The binder covered a patch of the bacterial enzyme 8-oxo-dGTP diphosphatase where several strands meet the surrounding loops. This surface mixed aliphatic and aromatic side chains with charged ones of both signs.

Target sequence: MNDLANTGKRLLLVAACALVDTDGRVLLAQRPEGKQFAGLWEFPGGKVEPGETPEQCIIRELHEEIGIETDIPCLAPLTFASHSYDDFHLLMPLFVCRRFRGIAQPREGQALKWVRPREMRDYPMPPADAPLIPFLIDLL

Starting binder, a helical design of 64 residues: SAALDALIEALIDVAEEKGKEELEEVVESNASFFKEYPKLKSEFIKKIKENPDAALEFLKKYLQ

Modelled complex:
């Protein structure tokens, strides 16, 4: 992979996951107190590391962040966020996962909440996450 | 962890590549990012003016 010289933009690949429970609610995680941007709600996920796929990243992050286990076939791609900055471009695929094992536990000090899709807009989210909400409302 | 941490990490990488003496240019070259995060922008500029070494450490604290 090369850096695109005239655009100057590094691609940031971040995978995110909408866990959907049996009632059709989606899990959101709130940034913990003591961190900058505390109070913003996000989908679970993280940066895709070298040598891993977005799906592998989601499996790793779900286990690390909230103790949830799932399998690659259970991750259905839904949409993506694509957001340009001056020196980098964010690409954030959003997967939907309806089949998982375990009970979500806040392993990183975050608050966790299962939110109805139409109520997700009441939760302040980063600019990259918020545009994904309409796709989940349409799906669920 | 989601996009915010990845974006801050990328900004730190840019700042380290440019060097401490170019940190004001990093802010100017990344105006679209800092427009979305004005409190971070004002605090980072303040740290740059006080001590450029402290400014990079300030950004790294956002990841912790």
């Amino acid at each position: 992979m090369n850096d695109l010289a005239n655009t100057g933009k590094r691609l940031l690949l971040v995978a995110a996951c909408a866990l959907v429970d049996t009632d059709g609610r989606v899990l959101l995680a709130q940034r913990p107190e003591g961190k900058q941007f505390a109070g913003l709600w996000e989908f679970p996920g993280g940066k895709v590391e070298p040598g891993e796929t977005p799906e592998q990243c989601i499996i790793r992050e779900l286990h690390e962040e909230i103790g949830i286990e799932t399998d690659i076939p259970c991750l259905a791609p839904l949409t993506f966020a694509s957001h340009s900055y001056d020196d980098f471009h964010l690409l954030m695929p959003l997967f939907v996962c309806r089949r998982f094992r375990g009970i979500a536990q806040p392993r990183e000090g975050q608050a966790l909440k299962w939110v109805r899709p139409r109520e997700m807009r009441d939760y302040p989210m980063p600019p990259a996450d918020a545009p994904l909400i309409p796709f989940l409302i349409d799906l669920l | 962890s989601a996009a915010l941490d990845a974006l801050i990490e990328a900004l730190i990488d840019v700042a380290e590549e440019k060097g401490k003496e170019e940190l004001e240019e990093v802010v100017e070259s990344n105006a679209s990012f800092f427009k979305e995060y004005p409190k971070l922008k004002s605090e980072f500029i303040k740290k740059i003016k006080e001590n450029p070494d402290a400014a990079l450490e300030f950004l790294k604290k956002y990841l912790q």

Nothing here was measured: the structures were computed, and each mutant was judged by how a predictive model rated its interface.

At the start, the binder's first helix lay across the target's Leu12, Phe37, Tyr85, Phe88 and Leu90, with salt bridges to target Arg10, Arg31 and Lys47. Its third helix met the target loop containing Tyr85 and Asp86, and its later helices reached target Gln36 and Phe37. Every substitution below was made in the binder, on the best design so far.

## Mutant 1: positions 30 and 41

Changing Asn30 to Leu and Lys41 to Arg gave a mutant that scored far below the starting design. Loop residue Asn30 had hydrogen-bonded to target Asp87, which a leucine side chain cannot do, while Lys41 had no lasting contact. The mutant could not be placed reliably on the target, so its new contacts were unknown. The starting design was kept.

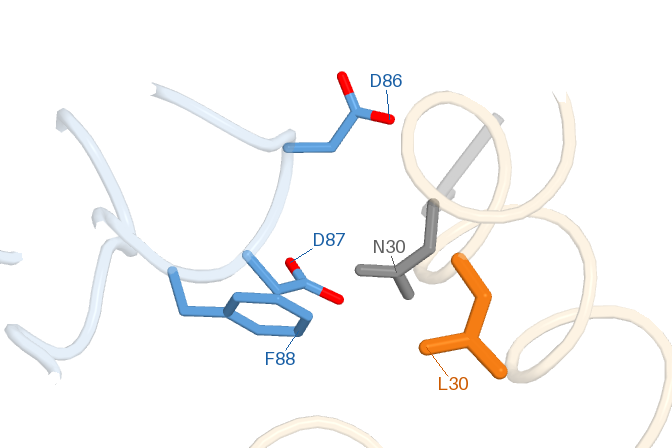
Asn30 to Leu near target Asp86, Asp87 and Phe88, with the mutant laid onto the earlier pose, the old side chain gray, the new one orange and target residues blue. These views use one predicted model apiece and draw its polar contacts as dashes; the text follows the consensus of the predictions, so the two can differ.

## Mutant 2: positions 4 and 36

With Leu4 to Phe and Glu36 to Gly, predicted affinity was lower. Leu4 had rested against target Arg31 and Phe37, whereas the bulkier ring found no stable partner. Glycine gave up Glu36's hydrogen bonds to target His83 and Tyr85, and the binder's backbone bonds to target Asp86 also disappeared. Either substitution could have been responsible.

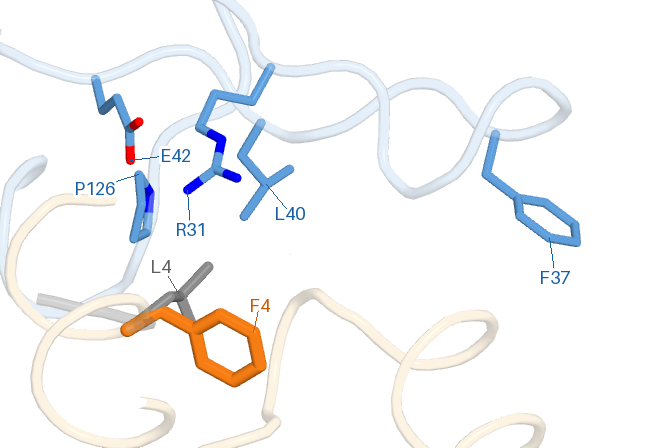
Leu4 to Phe near target Arg31, Phe37 and Pro126.

## Mutant 3: positions 4 and 7

Leu4 to Glu, paired with Leu7 to Tyr, scored below the starting design. Glu4 kept target Phe37 but lost Arg31, despite its complementary charge. Tyr7 touched target Leu12, Tyr85 and Phe88, as leucine had, but binder Glu36 lost its bond to Tyr85. A charge and a large ring may have fitted poorly on this mostly nonpolar helix face.

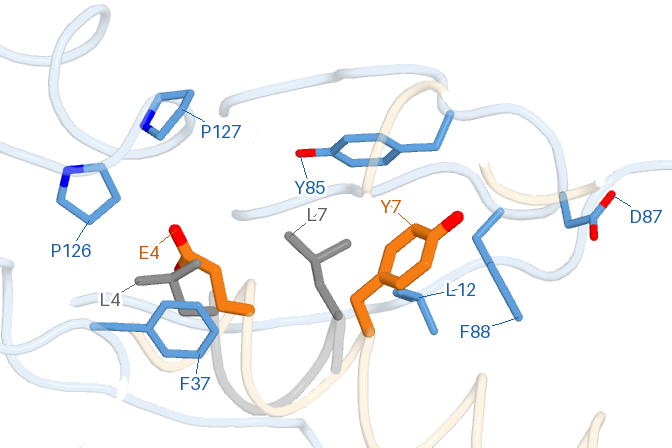
Leu7 to Tyr and Leu4 to Glu among target Leu12, Phe37, Tyr85 and Phe88.

## Mutant 4: positions 7 and 62

Leu7 to Met and Tyr62 to Val raised the predicted affinity. The flexible methionine kept leucine's partners and also reached target Leu90. Val62, in the last helix, stayed against target Gln36 and Phe37 without tyrosine's hydrogen bond. Binder Ser1 gained contacts with target Phe43, Met92 and Asp129, while Ser32 lost its bonds to Asp86. A better fit of the first helix may have outweighed the losses. Both substitutions were carried forward.

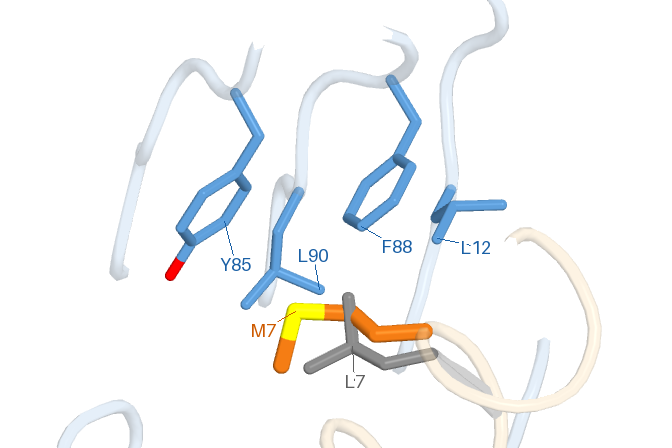
Leu7 to Met beside target Leu12, Tyr85, Phe88 and Leu90.

## Mutant 5: positions 40 and 58

The mutant carrying Leu40 to Phe and Phe58 to Leu scored about level with the best design so far. In the fourth helix, Phe40 added target Gln36 to the existing contact with Phe37, and Leu58 still touched Gln36. Moving a ring between positions facing the same loop apparently changed little overall, and the pair was not kept.

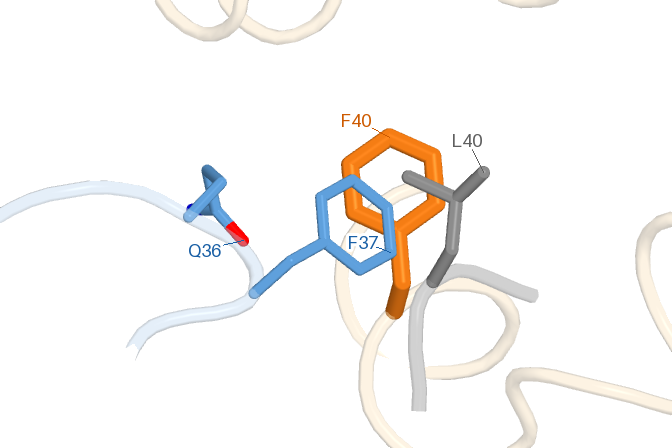
Leu40 to Phe beside target Gln36 and Phe37.

## Mutant 6: positions 4, 40 and 61

Leu4 to Ile, Leu40 to Phe and Lys61 to Glu together scored above the best design so far. Leu4 had by now been touching only target Phe37, whereas isoleucine also reached Arg31 and Pro126. Phe40 again spanned target Gln36 and Phe37, and position 61 stayed out of contact. Closer nonpolar packing around Phe37 was a plausible cause, though no substitution was tested alone. All three were carried forward.

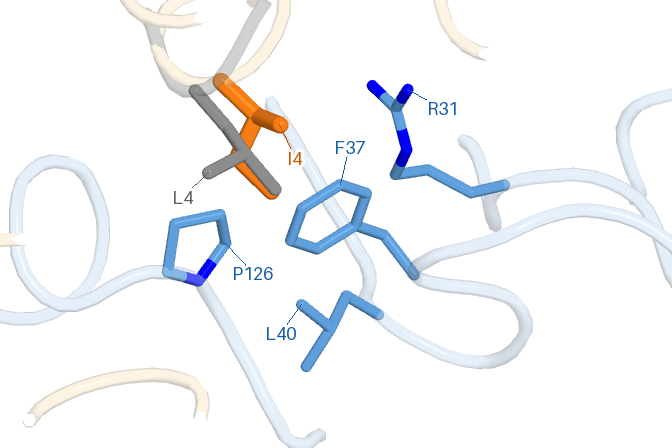
Leu4 to Ile among target Arg31, Phe37, Leu40 and Pro126.

## Mutant 7: positions 8 and 64

Predicted affinity was much lower after Ile8 to Pro and Gln64 to Arg. Ile8 had leaned on target Phe37, and proline lost that contact. Lacking an amide hydrogen, proline may also have disrupted the first helix. Arg64 preserved the terminal backbone bond to target Lys35, making position 8 the likelier cause.

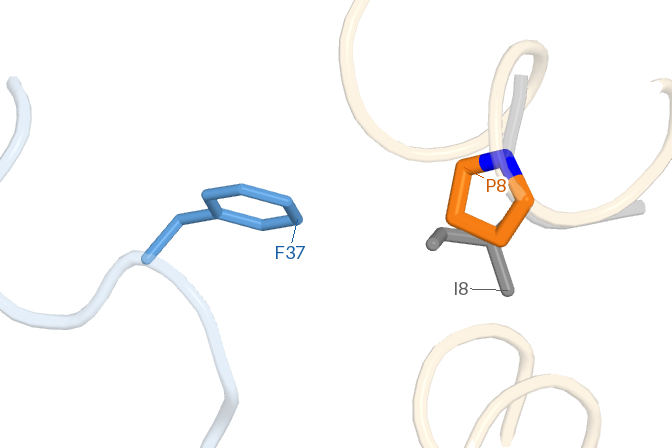
Ile8 to Pro near target Phe37.

## Mutant 8: positions 13 and 33

Asp13 to Trp with Phe33 to Asp lowered the predicted affinity. Tryptophan lay against target Arg10 but could not reproduce aspartate's salt bridge. Asp33 hydrogen-bonded to target His83 and still touched Tyr85, but lost phenylalanine's contact with Phe37. The new bond apparently did not repay the loss of an ion pair and an aromatic contact.

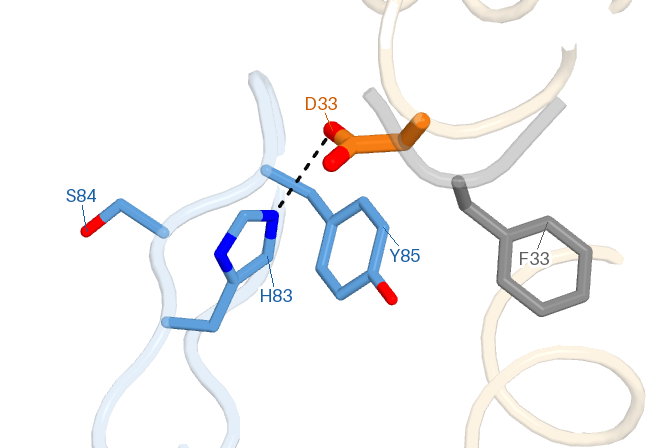
Phe33 to Asp near target His83 and Tyr85, with the old binder laid onto the new pose.

## Mutant 9: positions 1 and 37

Changing Ser1 to Asn and Tyr37 to Asn put the mutant far below the best design so far. Ser1 had touched target Met92 and hydrogen-bonded to Asp129 and the Phe43 backbone. Asn1 exchanged all this for a backbone bond to target Glu42. In the binder's loop, Asn37 still met target Phe37, but without a ring it probably covered it less well.

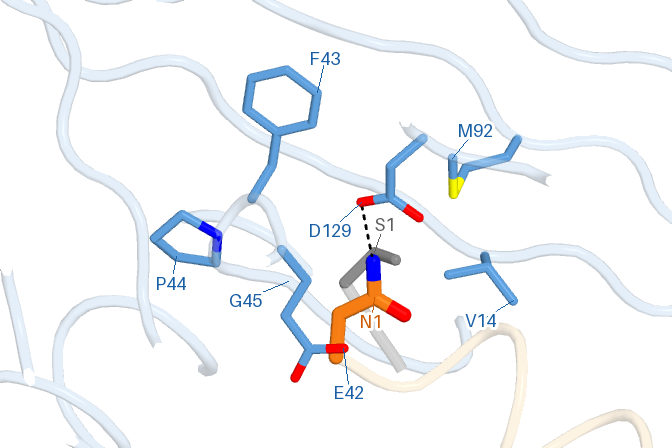
Ser1 to Asn near target Glu42, Phe43, Met92 and Asp129.

## Mutant 10: positions 1 and 36

Ser1 to Glu and Glu36 to Asp resulted in lower predicted affinity. Glu1 also traded serine's contacts for a backbone bond to target Glu42, and it sat near the target's Glu61, Glu65 and Glu108, where repulsion would be expected. Asp36 kept target Pro127 but seemed too short to bond with His83 and Tyr85.

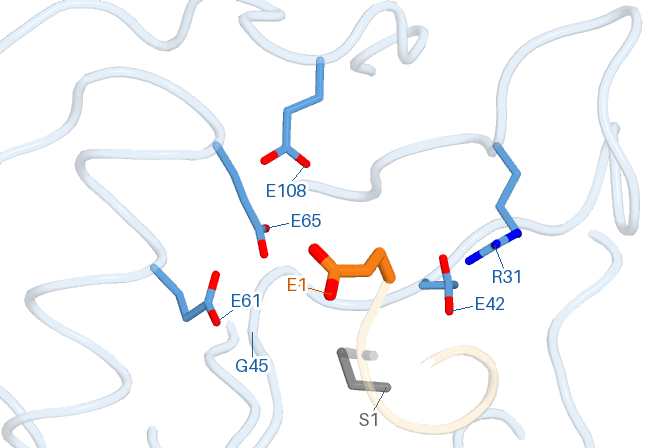
Ser1 to Glu near target Glu42, Glu61, Glu65 and Glu108, with the old binder laid onto the new pose.

## Mutant 11: positions 1, 6 and 36

The combination of Ser1 to Gly, Ala6 to Ser and Glu36 to Ser scored below the best design so far. Ser6 touched target Leu12 and bonded to the Lys47 backbone, where alanine had only grazed the surface. However, Gly1 bonded only to target Glu42, and Ser36 retained only Pro127. The recurring losses suggested that Ser1 and Glu36 each had a specific fit.

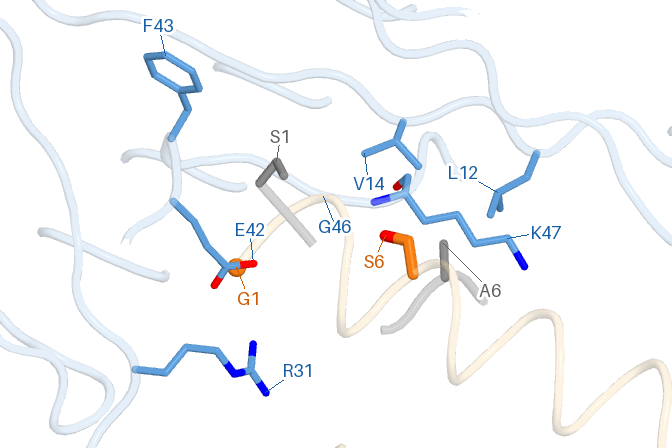
Ser1 to Gly and Ala6 to Ser near target Leu12, Glu42, Phe43 and Lys47.

## Mutant 12: positions 29 and 40

With Ser29 to Ala and Phe40 to Tyr, predicted affinity fell sharply. Position 29 remained at the fringe of target Asp86 and Asp87, and Tyr40 kept target Gln36 and Phe37. The added hydroxyl may have been hard to accommodate, but these nearly unchanged contacts did not explain so large a fall.

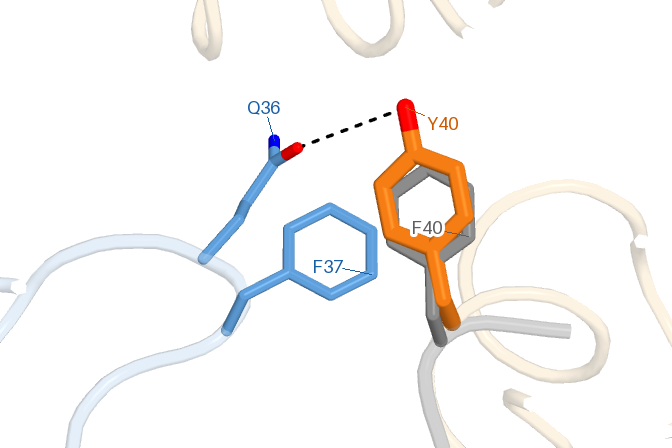
Phe40 to Tyr beside target Gln36 and Phe37.

## Mutant 13: positions 4 and 43

Ile4 to Met, together with Glu43 to Asn, scored far below the best design so far. Methionine touched target Arg31, Phe37 and Pro126, just as isoleucine had, and Asn43 gained a hydrogen bond to target Gln36. Elsewhere, the binder lost contacts with target His83, Tyr85 and Phe88. The substituted residues' own contacts offered no clear explanation.

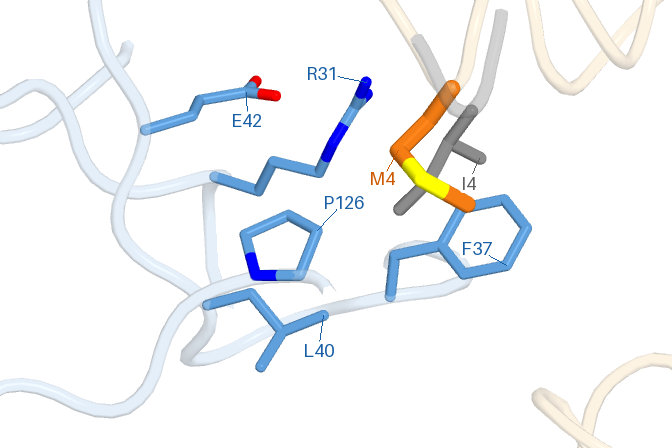
Ile4 to Met among target Arg31, Phe37 and Pro126.

## Mutant 14: positions 4, 7 and 37

Predicted affinity was far lower for Ile4 to Phe, Met7 to Leu and Tyr37 to Leu. Leu7 kept methionine's partners, but Phe4 lost target Pro126 and Leu37 no longer held target Phe37. Binder Ile8 also left Phe37, suggesting that the cluster around this ring had loosened.

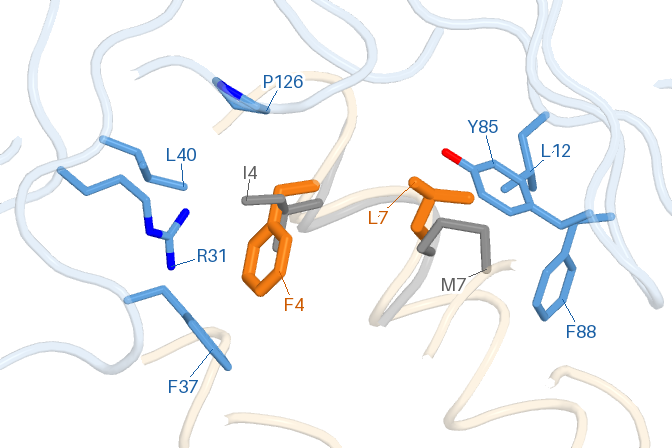
Ile4 to Phe and Met7 to Leu near target Leu12, Arg31, Phe37, Tyr85 and Phe88.

## Mutant 15: positions 4 and 7

Ile4 to Asp and Met7 to Ile brought a large drop in predicted affinity. Asp4 retained only target Phe37, placing a carboxylate against a nonpolar ring. The shorter, branched Ile7 kept target Tyr85 and Phe88 but lost Leu12. Both changes probably loosened the first helix's packing.

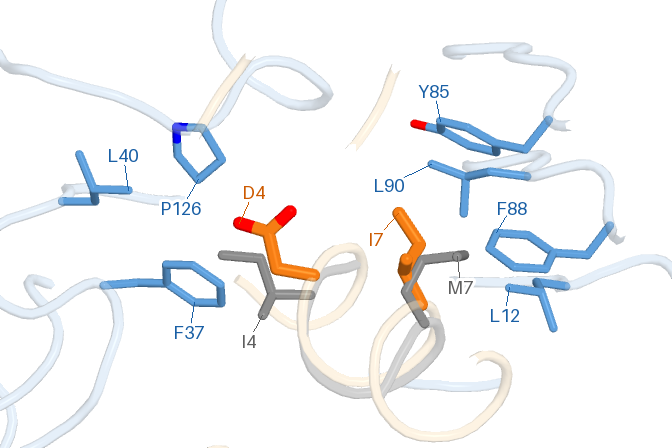
Met7 to Ile and Ile4 to Asp near target Leu12, Phe37, Tyr85 and Phe88.

## Mutant 16: positions 32 and 33

The mutant with Ser32 to Thr and Phe33 to Tyr scored below the best design so far. Ser32 had regained its hydrogen bonds to target Asp86 in that design, and threonine lost them despite also having a hydroxyl. Tyr33 kept target Tyr85 but lost Phe37. Even an extra methyl or hydroxyl appeared to disturb this end of the third helix.

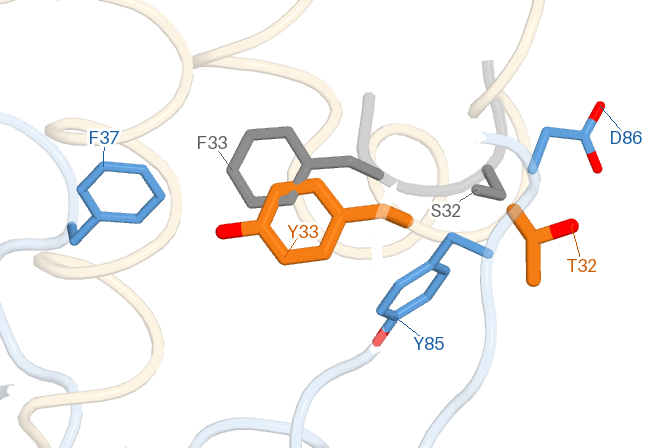
Ser32 to Thr and Phe33 to Tyr near target Phe37, Tyr85 and Asp86.

## Mutant 17: positions 14 and 31

After Val14 to Glu and Ala31 to Pro, predicted affinity was higher. Glu14 left target Phe88 for Asp87, a seemingly unfavorable meeting of like charges, while binder Leu11 took up contact with Phe88. Pro31 rested against target Asp86 in place of alanine's backbone bond. Proline often suits the start of a helix and may have steadied the third one, but the contacts alone did not explain the gain. Both substitutions were carried forward.

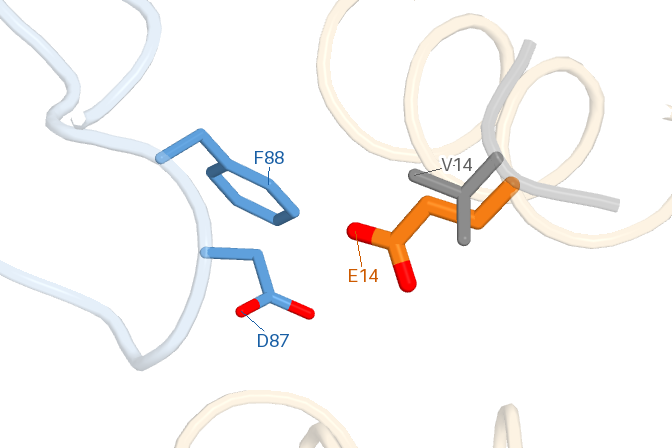
Val14 to Glu near target Asp87 and Phe88.

## Mutant 18: positions 8, 30 and 31

Ile8 to Val, Asn30 to Arg and Pro31 to Lys scored far below the best design so far. Val8 still touched target Phe37, Arg30 formed a salt bridge with target Asp87, and Lys31 made a backbone bond to Asp86. Binder Leu11, however, lost target Phe88. Removing the proline or shortening residue 8 may have cost more than charge pairing supplied.

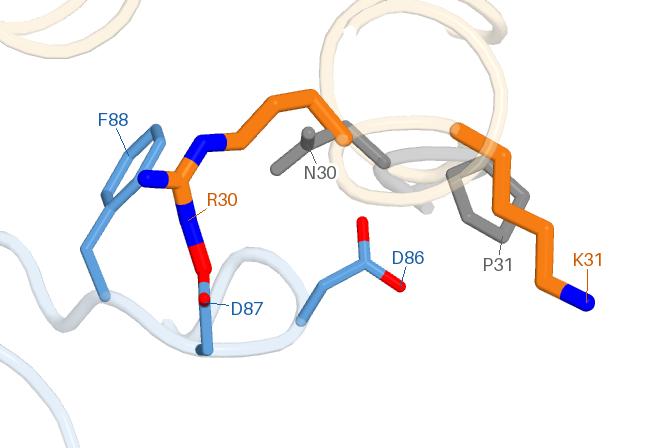
Asn30 to Arg and Pro31 to Lys near target Asp86, Asp87 and Phe88.

## The design and its target

The best design overall was mutant 17, which carried Ile4, Met7, Glu14, Pro31, Phe40, Glu61 and Val62. It scored far above the starting design, and its interface was predicted with confidence.

Final sequence: SAAIDAMIEALIDEAEEKGKEELEEVVESNPSFFKEYPKFKSEFIKKIKENPDAALEFLKEVLQ

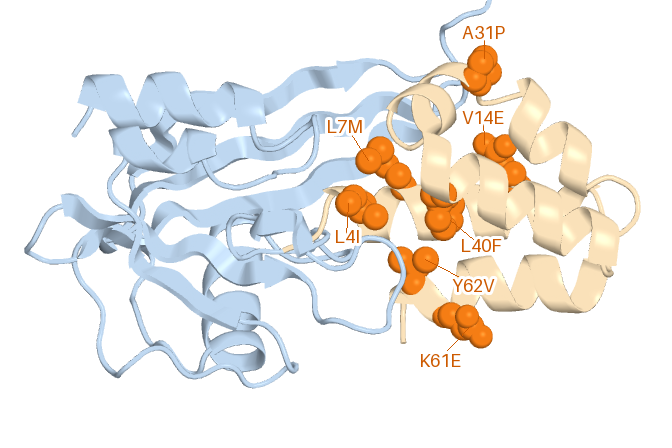
The final complex, with the target pale blue, the binder pale orange and side chains that differ from the start as orange spheres.

Because substitutions always came in groups, the preference at any single position remained an inference. The predictions favored a nonpolar face on the binder's first helix, with branched Ile4 against target Arg31, Phe37 and Pro126, and flexible Met7 against target Leu12, Tyr85 and Phe88. They also favored surrounding target Phe37 with binder Ile8, Tyr37, Phe40 and Val62.

Along the target's Tyr85 and Asp86, the preferred binder residues were a rigid Pro31, a small hydrogen-bonding Ser32, an aromatic Phe33 and a Glu36 long enough to reach the Tyr85 side chain. Ser1 fared best at the amino terminus. Binder Asp5, Glu9 and Asp13 paired with target Arg31, Lys47 and Arg10, although only Asp13 was ever varied.

The predictions argued against acids or a ring at position 4, proline within the first helix, an acid at position 1, shorter side chains at 36, loss of the ring at 37, and added hydroxyls at 33 or 40. Mutants that disturbed these positions scored lower even when they gained a hydrogen bond or salt bridge elsewhere.